A binder at this site has to satisfy closely spaced acidic and basic side chains, exposed backbone and nonpolar patches, nearly all of them on loops. The target is a ParB-like nuclease domain-containing protein from Alphaproteobacteria, and the binder is an antibody Fv. Every structure and binding effect described here is predicted by computation, not measured.

Target sequence: MKTIVDEAGEIIAKATDDHILIGGHHRLAVAASLGKRLFWRDTGEPVKLDLFFKHYGSSLRHTA

Starting design: VH: QVQLVQSGAEVKKPGASVKVSCKASGYLSKDSIFHWVRQAPGQGLEWMGRIVMGYDYTKYAPRLQDRVTMTRDTSTSTVYMELSSLRSEDTAVYYCARREVTGPDYTYVWGQGTTVTVSS VL: DVVMTQSPLSLPVTLGQPASISCKSSQSLLYSDGNNELNWFQQRPGQSPRRLIYKASNRDSGVPDRFSGSGSGTDFTLKISRVEAEDVGVYYCMQSLQLDKTFGQGTRLEIK

Predicted structure:
């Protein structure tokens, strides 16, 4: 699961299986702060933002 | 309001393919999501997949992914569902349903349904 | 796949009496924003489906207030406070947590 999309399929971010962001840190934070639902593009499963907080902590949380 | 008009009824033989169209009228954003849902006679609703009007982004139900293809023509505000290698159990009413991603209520608007009969 | 299980599958009800339909999911439908992504649809005889409830408890536009949804996580309920003749039909729950949607089997509501 490498590409993160919003519900309409717009690419928001790219990440490793270990939830390390390759790119799109700002777009991910903005999308999350707007309450957009985010999904792994290949599986359609919802992105669990808590798993990213282990690596990016306060920077993701404070974009709200 | 958006209205969805689907193509007419089809009669097909096993092994053939069917392509059902769903044309939207009225307001339609690039973020409009079109779902296909089918219903066999006397049975419940089965979700088949989805496509987005402004993006070529599809997801298919795992049970159907080998046989279903969804496409869209943005210039005519039309989406298509094609099901190949038809079997008698594919006899059903096929519905398209549209949802706006942006908007206050994420309302589903449904087409009238298209009856597909697969018989030998 | 998220499996949606409804009960009862058949629900005969006397006009003016309440009705209750249960829907259980094989996994939690709670999204990280605090909303449960559970929907209820009504299909009247010979008609296309119509959404009644979204996010577990929100009535869709034009849905009478005698319809209410409740529940969270894996257990959800649709209630009709006073059944009317126009309520005859089949009721489906549907999870929208994943992009891959799944429906319950349906509950057929009939007037007895």
């Amino acid at each position: 699961m490498k590409t993160i999309v919003d519900e309409a399929g717009e690419i928001i971010a790219k990440a490793t299986d270990d939830h390390i962001l390759i790119g799109g840190h700002h777009r991910l934070a903005v999308a999350a702060s707007l309450g957009k639902r985010l999904f792994w593009r290949d599986t359609g499963e919802p992105v669990k933002l808590d798993l990213f907080f282990k690596h990016y902590g306060s920077s993701l949380r404070h974009t709200a | 309001q958006v209205q969805l008009v689907q193509s007419g009824a089809e009669v097909k033989k096993p092994g053939a393919s069917v392509k059902v169209s769903c044309k939207a009228s009225g307001y339609l954003s690039k973020d409009s999501i079109f779902h296909w849902v089918r219903q066999a006679p006397g049975q419940g609703l089965e979700w088949m997949g989805r496509i987005v009007m402004g993006y070529d982004y599809t997801k298919y139900a795992p049970r159907l992914q080998d046989r279903v293809t969804m496409t869209r023509d943005t210039s005519t505000s039309t989406v298509y569902m094609e099901l190949s290698s038809l079997r008698s159990e594919d006899t059903a009413v096929y519905y398209c349903a549209r949802r706006e991603v942006t908007g206050p209520d994420y309302t589903y608007v449904w087409g009238q349904g298209t009856t597909v009969t697969v018989s030998s | 796949d998220v499996v949606m299980t409804q009960s009862p599958l058949s629900l005969p009800v006397t006009l003016g009496q309440p009705a209750s339909i249960s829907c259980k999911s094989s996994q939690s439908l709670l999204y990280s924003d605090g909303n449960n992504e559970l929907n209820w649809f009504q299909q009247r005889p010979g008609q296309s489906p119509r959404r009644l409830i979204y996010k577990a408890s929100n009535r869709d536009s034009g849905v009478p207030d005698r319809f209410s949804g409740s529940g969270s996580g894996t257990d959800f309920t649709l209630k009709i406070s006073r059944v009317e003749a126009e309520d005859v039909g089949v009721y489906y729950c549907m999870q929208s947590l994943q992009l891959d949607k799944t429906f319950g089997q349906g509950t057929r509501l009939e007037i007895k």

Numbering runs sequentially along each chain. Antibody residues are marked heavy or light, and all others belong to the target. At the start, the heavy chain mainly meets the loop around E7 and A8, while the light chain mainly meets the stretch from R37 to P46.

## Trial 1

Q: Light D33, in CDR-L1, makes no consistent contact with the target. How would binding shift with light D33N?

A: It would probably strengthen, and the mutation is carried forward. The asparagine rests against G35 and hydrogen bonds to its backbone, plausibly because an amide can donate a hydrogen bond where a carboxylate cannot. Nearby, light Y31 and light S32 gain hydrogen bonds to the backbone of V47 and L49, respectively, although light L99 loses its bond to G44.

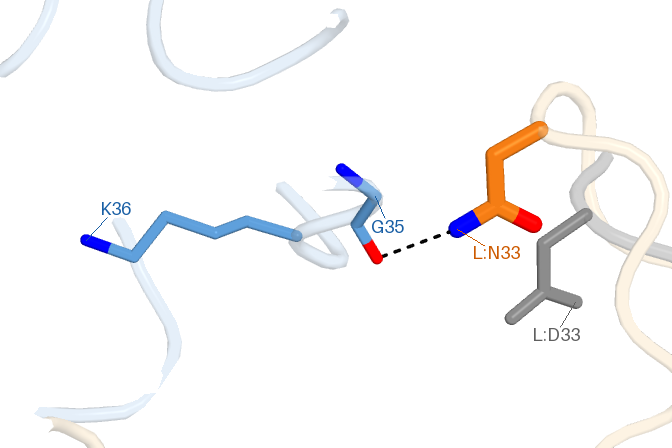
Light D33N beside G35 and K36, with the old side chain gray, the new one orange and target residues blue. Here and below, any dashes link polar atoms that lie close in one sampled model; the description keeps to bonds found in a majority of the models.

## Trial 2

Q: Heavy Y55, in CDR-H2, lies against A8 and E10. If we swap in heavy Y55S, does the antibody hold on any differently?

A: Not really; predicted binding is about the same, and the tyrosine stays. Serine hydrogen bonds to the backbone of A8, which, with contacts gained elsewhere, may offset the lost ring packing.

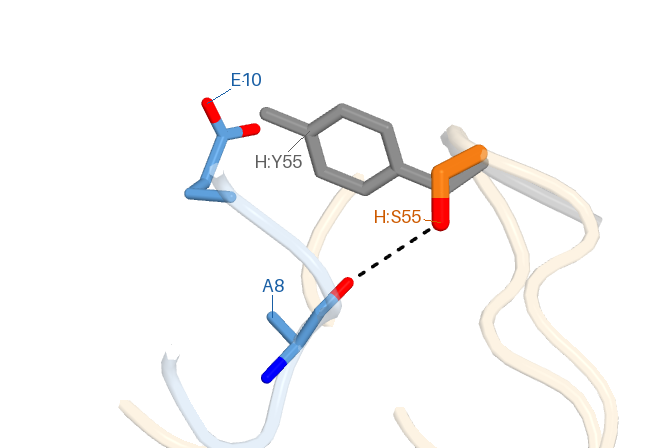
Heavy Y55S with target A8 and E10.

## Trial 3

Q: Light S32, in CDR-L1, touches the helical residue L49 and hydrogen bonds to its backbone. Is light S32I predicted to improve on the best design so far?

A: No, it is a step backward. Isoleucine touches L49, D50 and F53, but the hydrogen bond disappears. The wider contact apparently does not repay the loss of serine's hydroxyl.

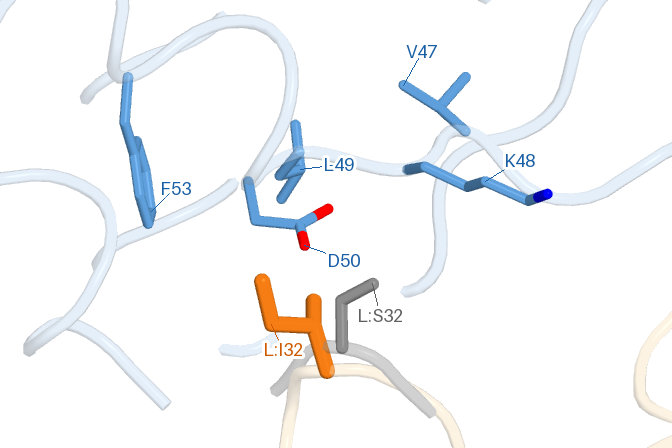
Light S32I with target V47, K48, L49, D50 and F53.

## Trial 4

Q: Light L99, in CDR-L3, sits against F39 and G44. Does light L99W improve complementarity at the interface?

A: No, predicted binding worsens sharply. No reliable bound structure emerges, so the new contacts are unknown. The spot may be closely fitted to leucine, whose shape a broad indole cannot copy.

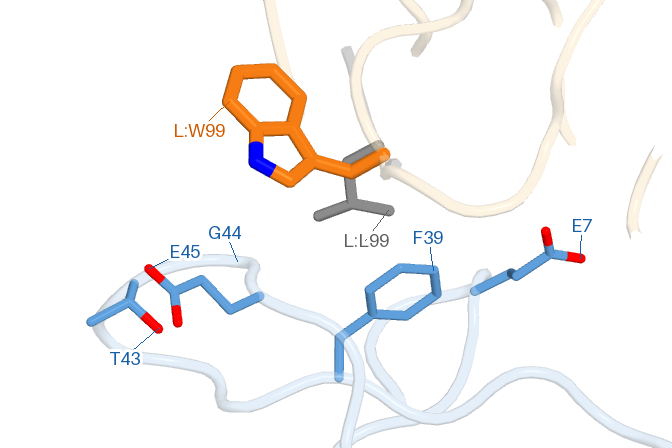
Light L99W with target E7, F39, T43, G44 and E45.

## Trial 5

Q: How would binding shift if light L99K replaced that same leucine against F39 and G44?

A: It would likely weaken greatly, and the antibody cannot be placed with confidence. Lysine gives up leucine's branching and brings a charge, probably a poor trade beside the nonpolar ring of F39.

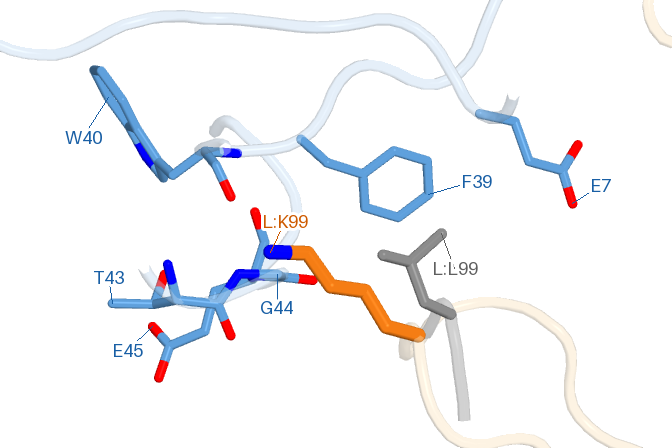
Light L99K laid onto the earlier design's pose, with target residues including E7, F39 and G44.

## Trial 6

Q: Heavy D31, in CDR-H1, touches A8 and lies near the similarly charged E10. With heavy D31Y, does the antibody hold on any differently?

A: Yes, it is predicted to lose much of its hold, leaving no trustworthy picture of the complex. Removing a possible repulsion is not enough; perhaps the ring is too large for the space beside A8.

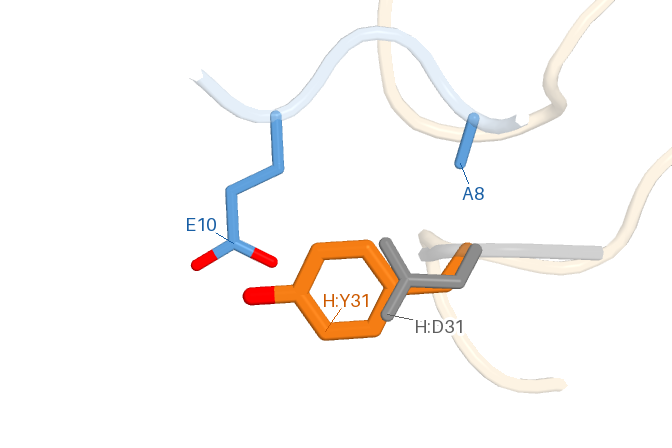
Heavy D31Y laid onto the earlier design's pose, with target A8 and E10.

## Trial 7

Q: Heavy I33, in CDR-H1, presses against E7. Is heavy I33Y expected to improve on the best design so far?

A: No, it is a large step backward, and the binding arrangement is uncertain. Isoleucine may supply a nonpolar surface of just the shape to seat E7, which tyrosine would alter.

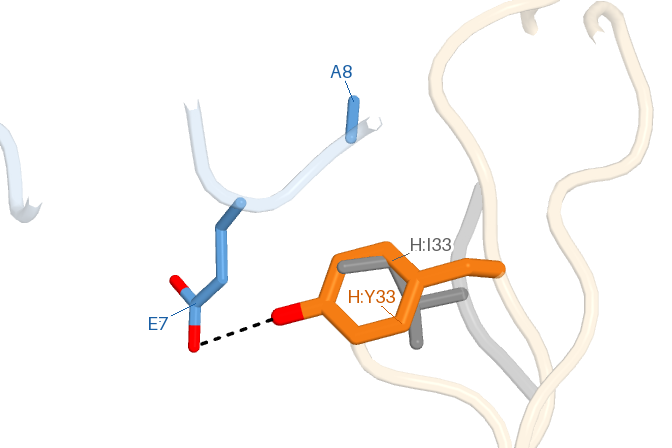
Heavy I33Y with target E7 and A8.

## Trial 8

Q: Heavy R99, in CDR-H3, forms a salt bridge with E7 and sits near the positive R37. Does heavy R99K improve complementarity?

A: No, computed binding is far worse, with no dependable complex to inspect. Since lysine keeps the charge, the result suggests that arginine's reach and its flat array of hydrogen bond donors matter for pairing with E7.

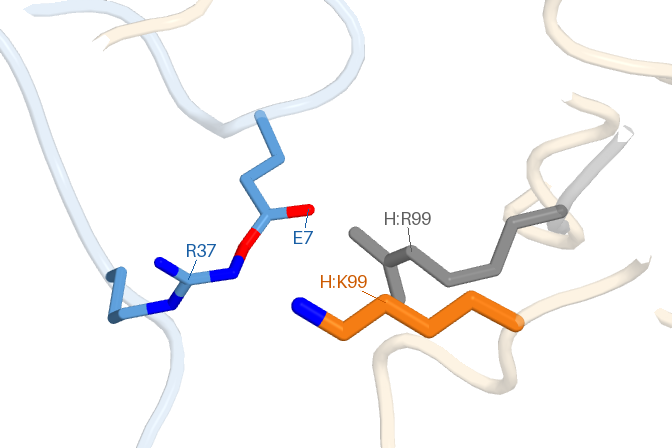
Heavy R99K with target E7 and R37.

## Trial 9

Q: Heavy D31 rests on A8, close to the acidic E10. How would binding shift with heavy D31H?

A: It would likely weaken a great deal, and the new contacts cannot be assigned. Histidine and tyrosine both add a ring and remove a negative charge, so either size or charge could be responsible.

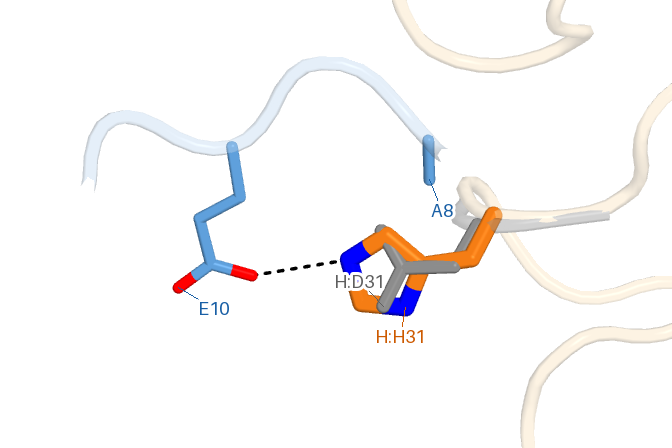
Heavy D31H with target A8 and E10.

## Trial 10

Q: Light S32 contacts L49 and bonds to its backbone. If we swap in light S32M, does the antibody hold on any differently?

A: Yes, its predicted hold loosens. Methionine lies along K48 and L49 without the hydrogen bond. Isoleucine loses the same bond, which supports the idea that this backbone prefers a small polar partner. Both variants also lose a salt bridge between light K101 and E7, so the cause is not isolated.

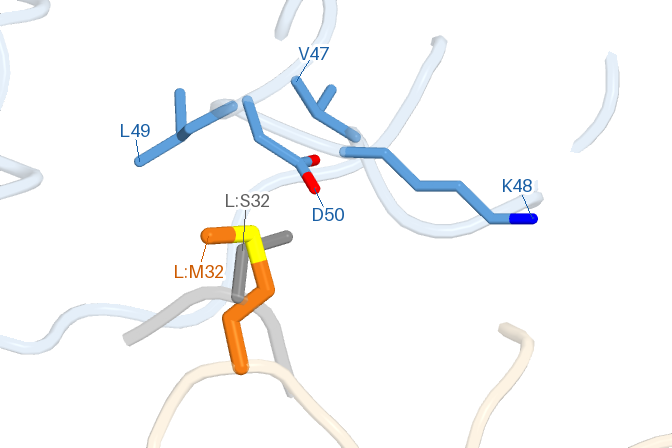
Light S32M with target V47, K48, L49 and D50.

## Trial 11

Q: Light L99 contacts F39 and G44. Is light L99T predicted to be an improvement on the best design so far?

A: No, it falls far behind and yields no convincing bound arrangement. Threonine is shorter and more polar than leucine and may fail to cover F39. Excess bulk is therefore unlikely to be the only hazard here.

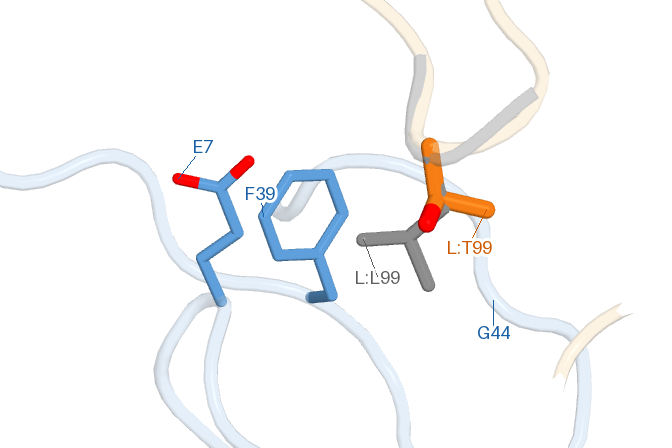
Light L99T laid onto the earlier design's pose, with target E7, F39 and G44.

## Trial 12

Q: Light E37, in CDR-L1, lies against target R37 and forms a salt bridge with it. Does light E37D improve complementarity?

A: No, modelled binding worsens greatly. Aspartate keeps both the packing and the salt bridge, so the contacts do not explain the loss. Its shorter reach might strain the pairing.

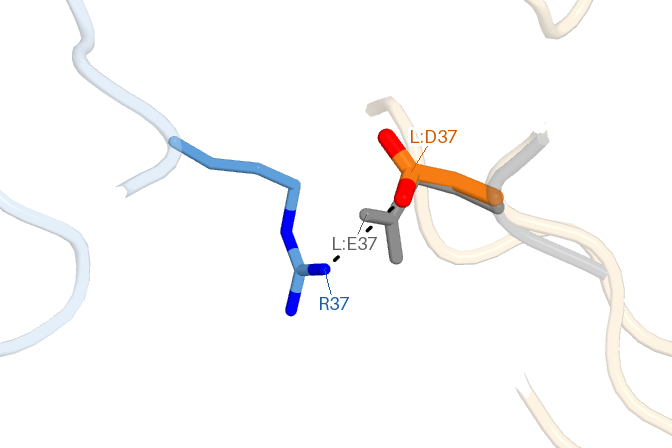
Light E37D with target R37.

## Trial 13

Q: Heavy I33 touches the acidic E7. How would binding shift if the antibody took on heavy I33K?

A: It would likely weaken severely, and no clear binding mode is found. An opposite charge alone seems unable to replace isoleucine's fit, perhaps because E7 already has positive partners in heavy R99 and light K101.

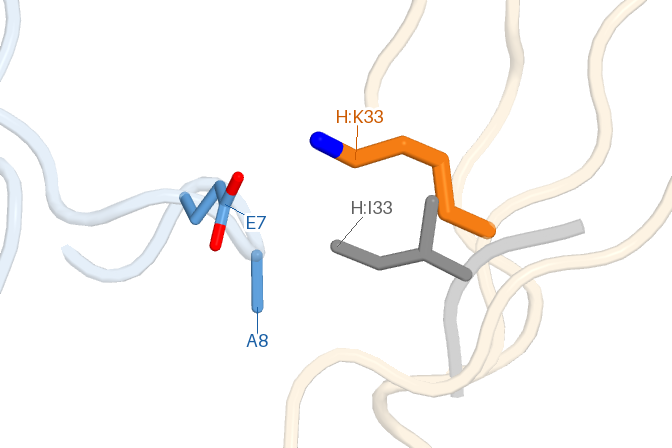
Heavy I33K with target E7 and A8.

## Trial 14

Q: If light L99H replaces the leucine resting on F39 and G44, does the antibody hold on any differently?

A: Yes, it is expected to hold far less well, and its placement is unresolved. A flat, polar imidazole is probably a poor substitute for branched hydrocarbon against F39.

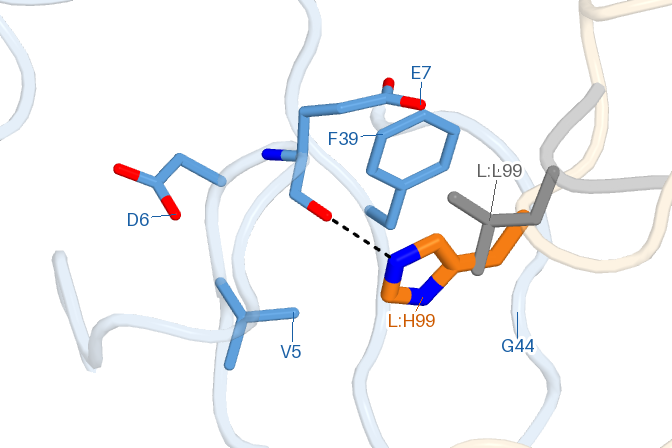
Light L99H with target V5, D6, E7, F39 and G44.

## Trial 15

Q: Light L99F puts a nonpolar ring where leucine meets F39 and G44. Is it predicted to improve on the best design so far?

A: No, it is a large step backward, again without a reliable structure. Phenylalanine preserves hydrophobicity, so leucine's size and shape appear to matter as well.

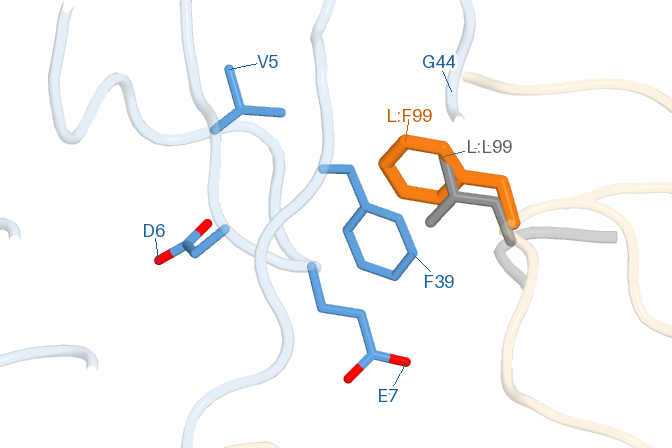
Light L99F with target V5, D6, E7, F39 and G44.

## Trial 16

Q: Heavy I33 lies against E7. Does the smaller side chain of heavy I33S improve complementarity?

A: No, predicted binding is much worse. Serine makes no lasting contact with the target, probably because it is too short to support E7 as isoleucine does.

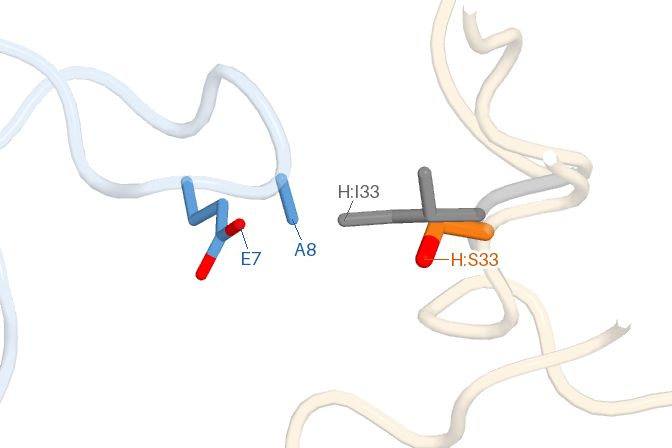
Heavy I33S with target E7 and A8.

## Trial 17

Q: Light Q98, in CDR-L3, touches P46. How would binding shift with light Q98Y?

A: It would probably strengthen, and the mutation joins light D33N in the best design so far. Tyrosine covers both E45 and P46. Aromatic rings pack well against proline, which may explain the gain. Light L99 also recovers its backbone hydrogen bond with G44, and heavy Y57 bonds to the backbone of R41. The bond from light Y31 to V47 and the salt bridge from light K101 to E7 are lost.

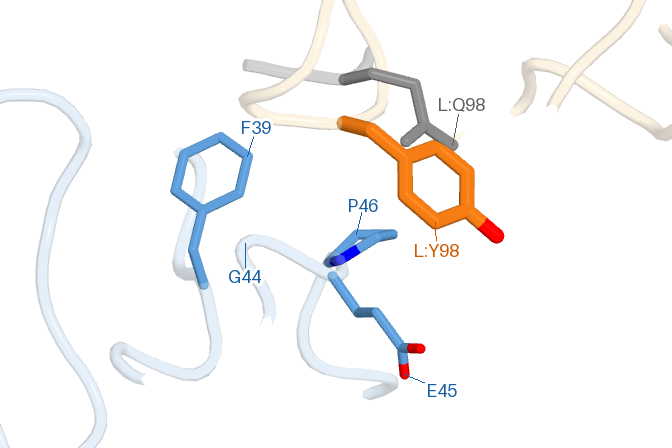
Light Q98Y with target F39, G44, E45 and P46.

## Trial 18

Q: Heavy I33 still rests against E7. If we swap in heavy I33D, does the antibody hold on any differently?

A: Yes, its predicted hold is far weaker. Aspartate replaces the packing with a negative charge near E7, so repulsion probably compounds the loss of fit. Light K101 regains its salt bridge with E7, but that does not rescue the design.

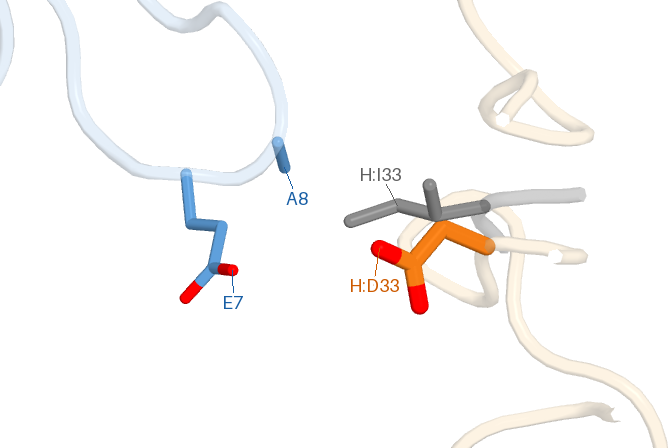
Heavy I33D with target E7 and A8.

## The resulting design

The best design overall carries light D33N and light Q98Y. It is predicted to bind far better than the starting design, with moderate confidence in the modelled interface.

Final sequence: VH: QVQLVQSGAEVKKPGASVKVSCKASGYLSKDSIFHWVRQAPGQGLEWMGRIVMGYDYTKYAPRLQDRVTMTRDTSTSTVYMELSSLRSEDTAVYYCARREVTGPDYTYVWGQGTTVTVSS VL: DVVMTQSPLSLPVTLGQPASISCKSSQSLLYSNGNNELNWFQQRPGQSPRRLIYKASNRDSGVPDRFSGSGSGTDFTLKISRVEAEDVGVYYCMQSLYLDKTFGQGTRLEIK

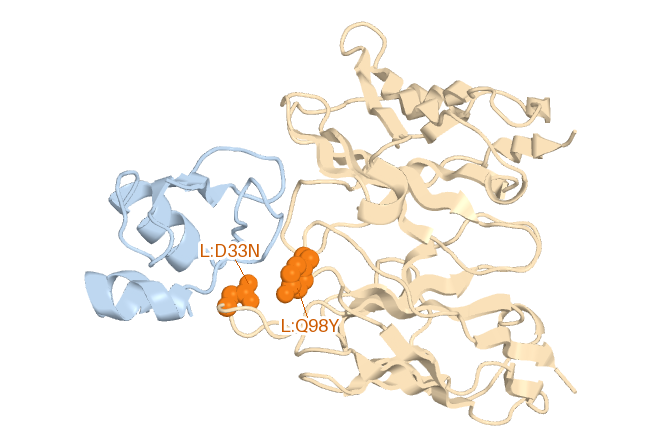
The whole final complex, with the target pale blue, the antibody pale orange and the side chains from light D33N and light Q98Y as orange spheres.

## What this target wants

Around target E7, the predictions favor a branched nonpolar isoleucine at heavy 33 and an arginine at heavy 99 for the salt bridge. Target R37 is better paired with glutamate than with aspartate at light 37. Against F39 and G44, leucine at light 99 far outperforms every replacement tried, while next door an aromatic ring at light 98 suits E45 and P46.

The target's exposed backbone favors small, neutral hydrogen bonding side chains: asparagine at light 33 for G35, and serine at light 32 for L49. Heavy 55 is more forgiving, accepting tyrosine or serine about equally.

The predictions argue against rings at heavy 31, against trading the hydrogen bond at light 32 for hydrophobic contact, and against aromatic, charged or small polar residues at heavy 33. They also discourage seemingly conservative swaps at heavy R99 and light E37, where keeping the charge does not keep the predicted binding.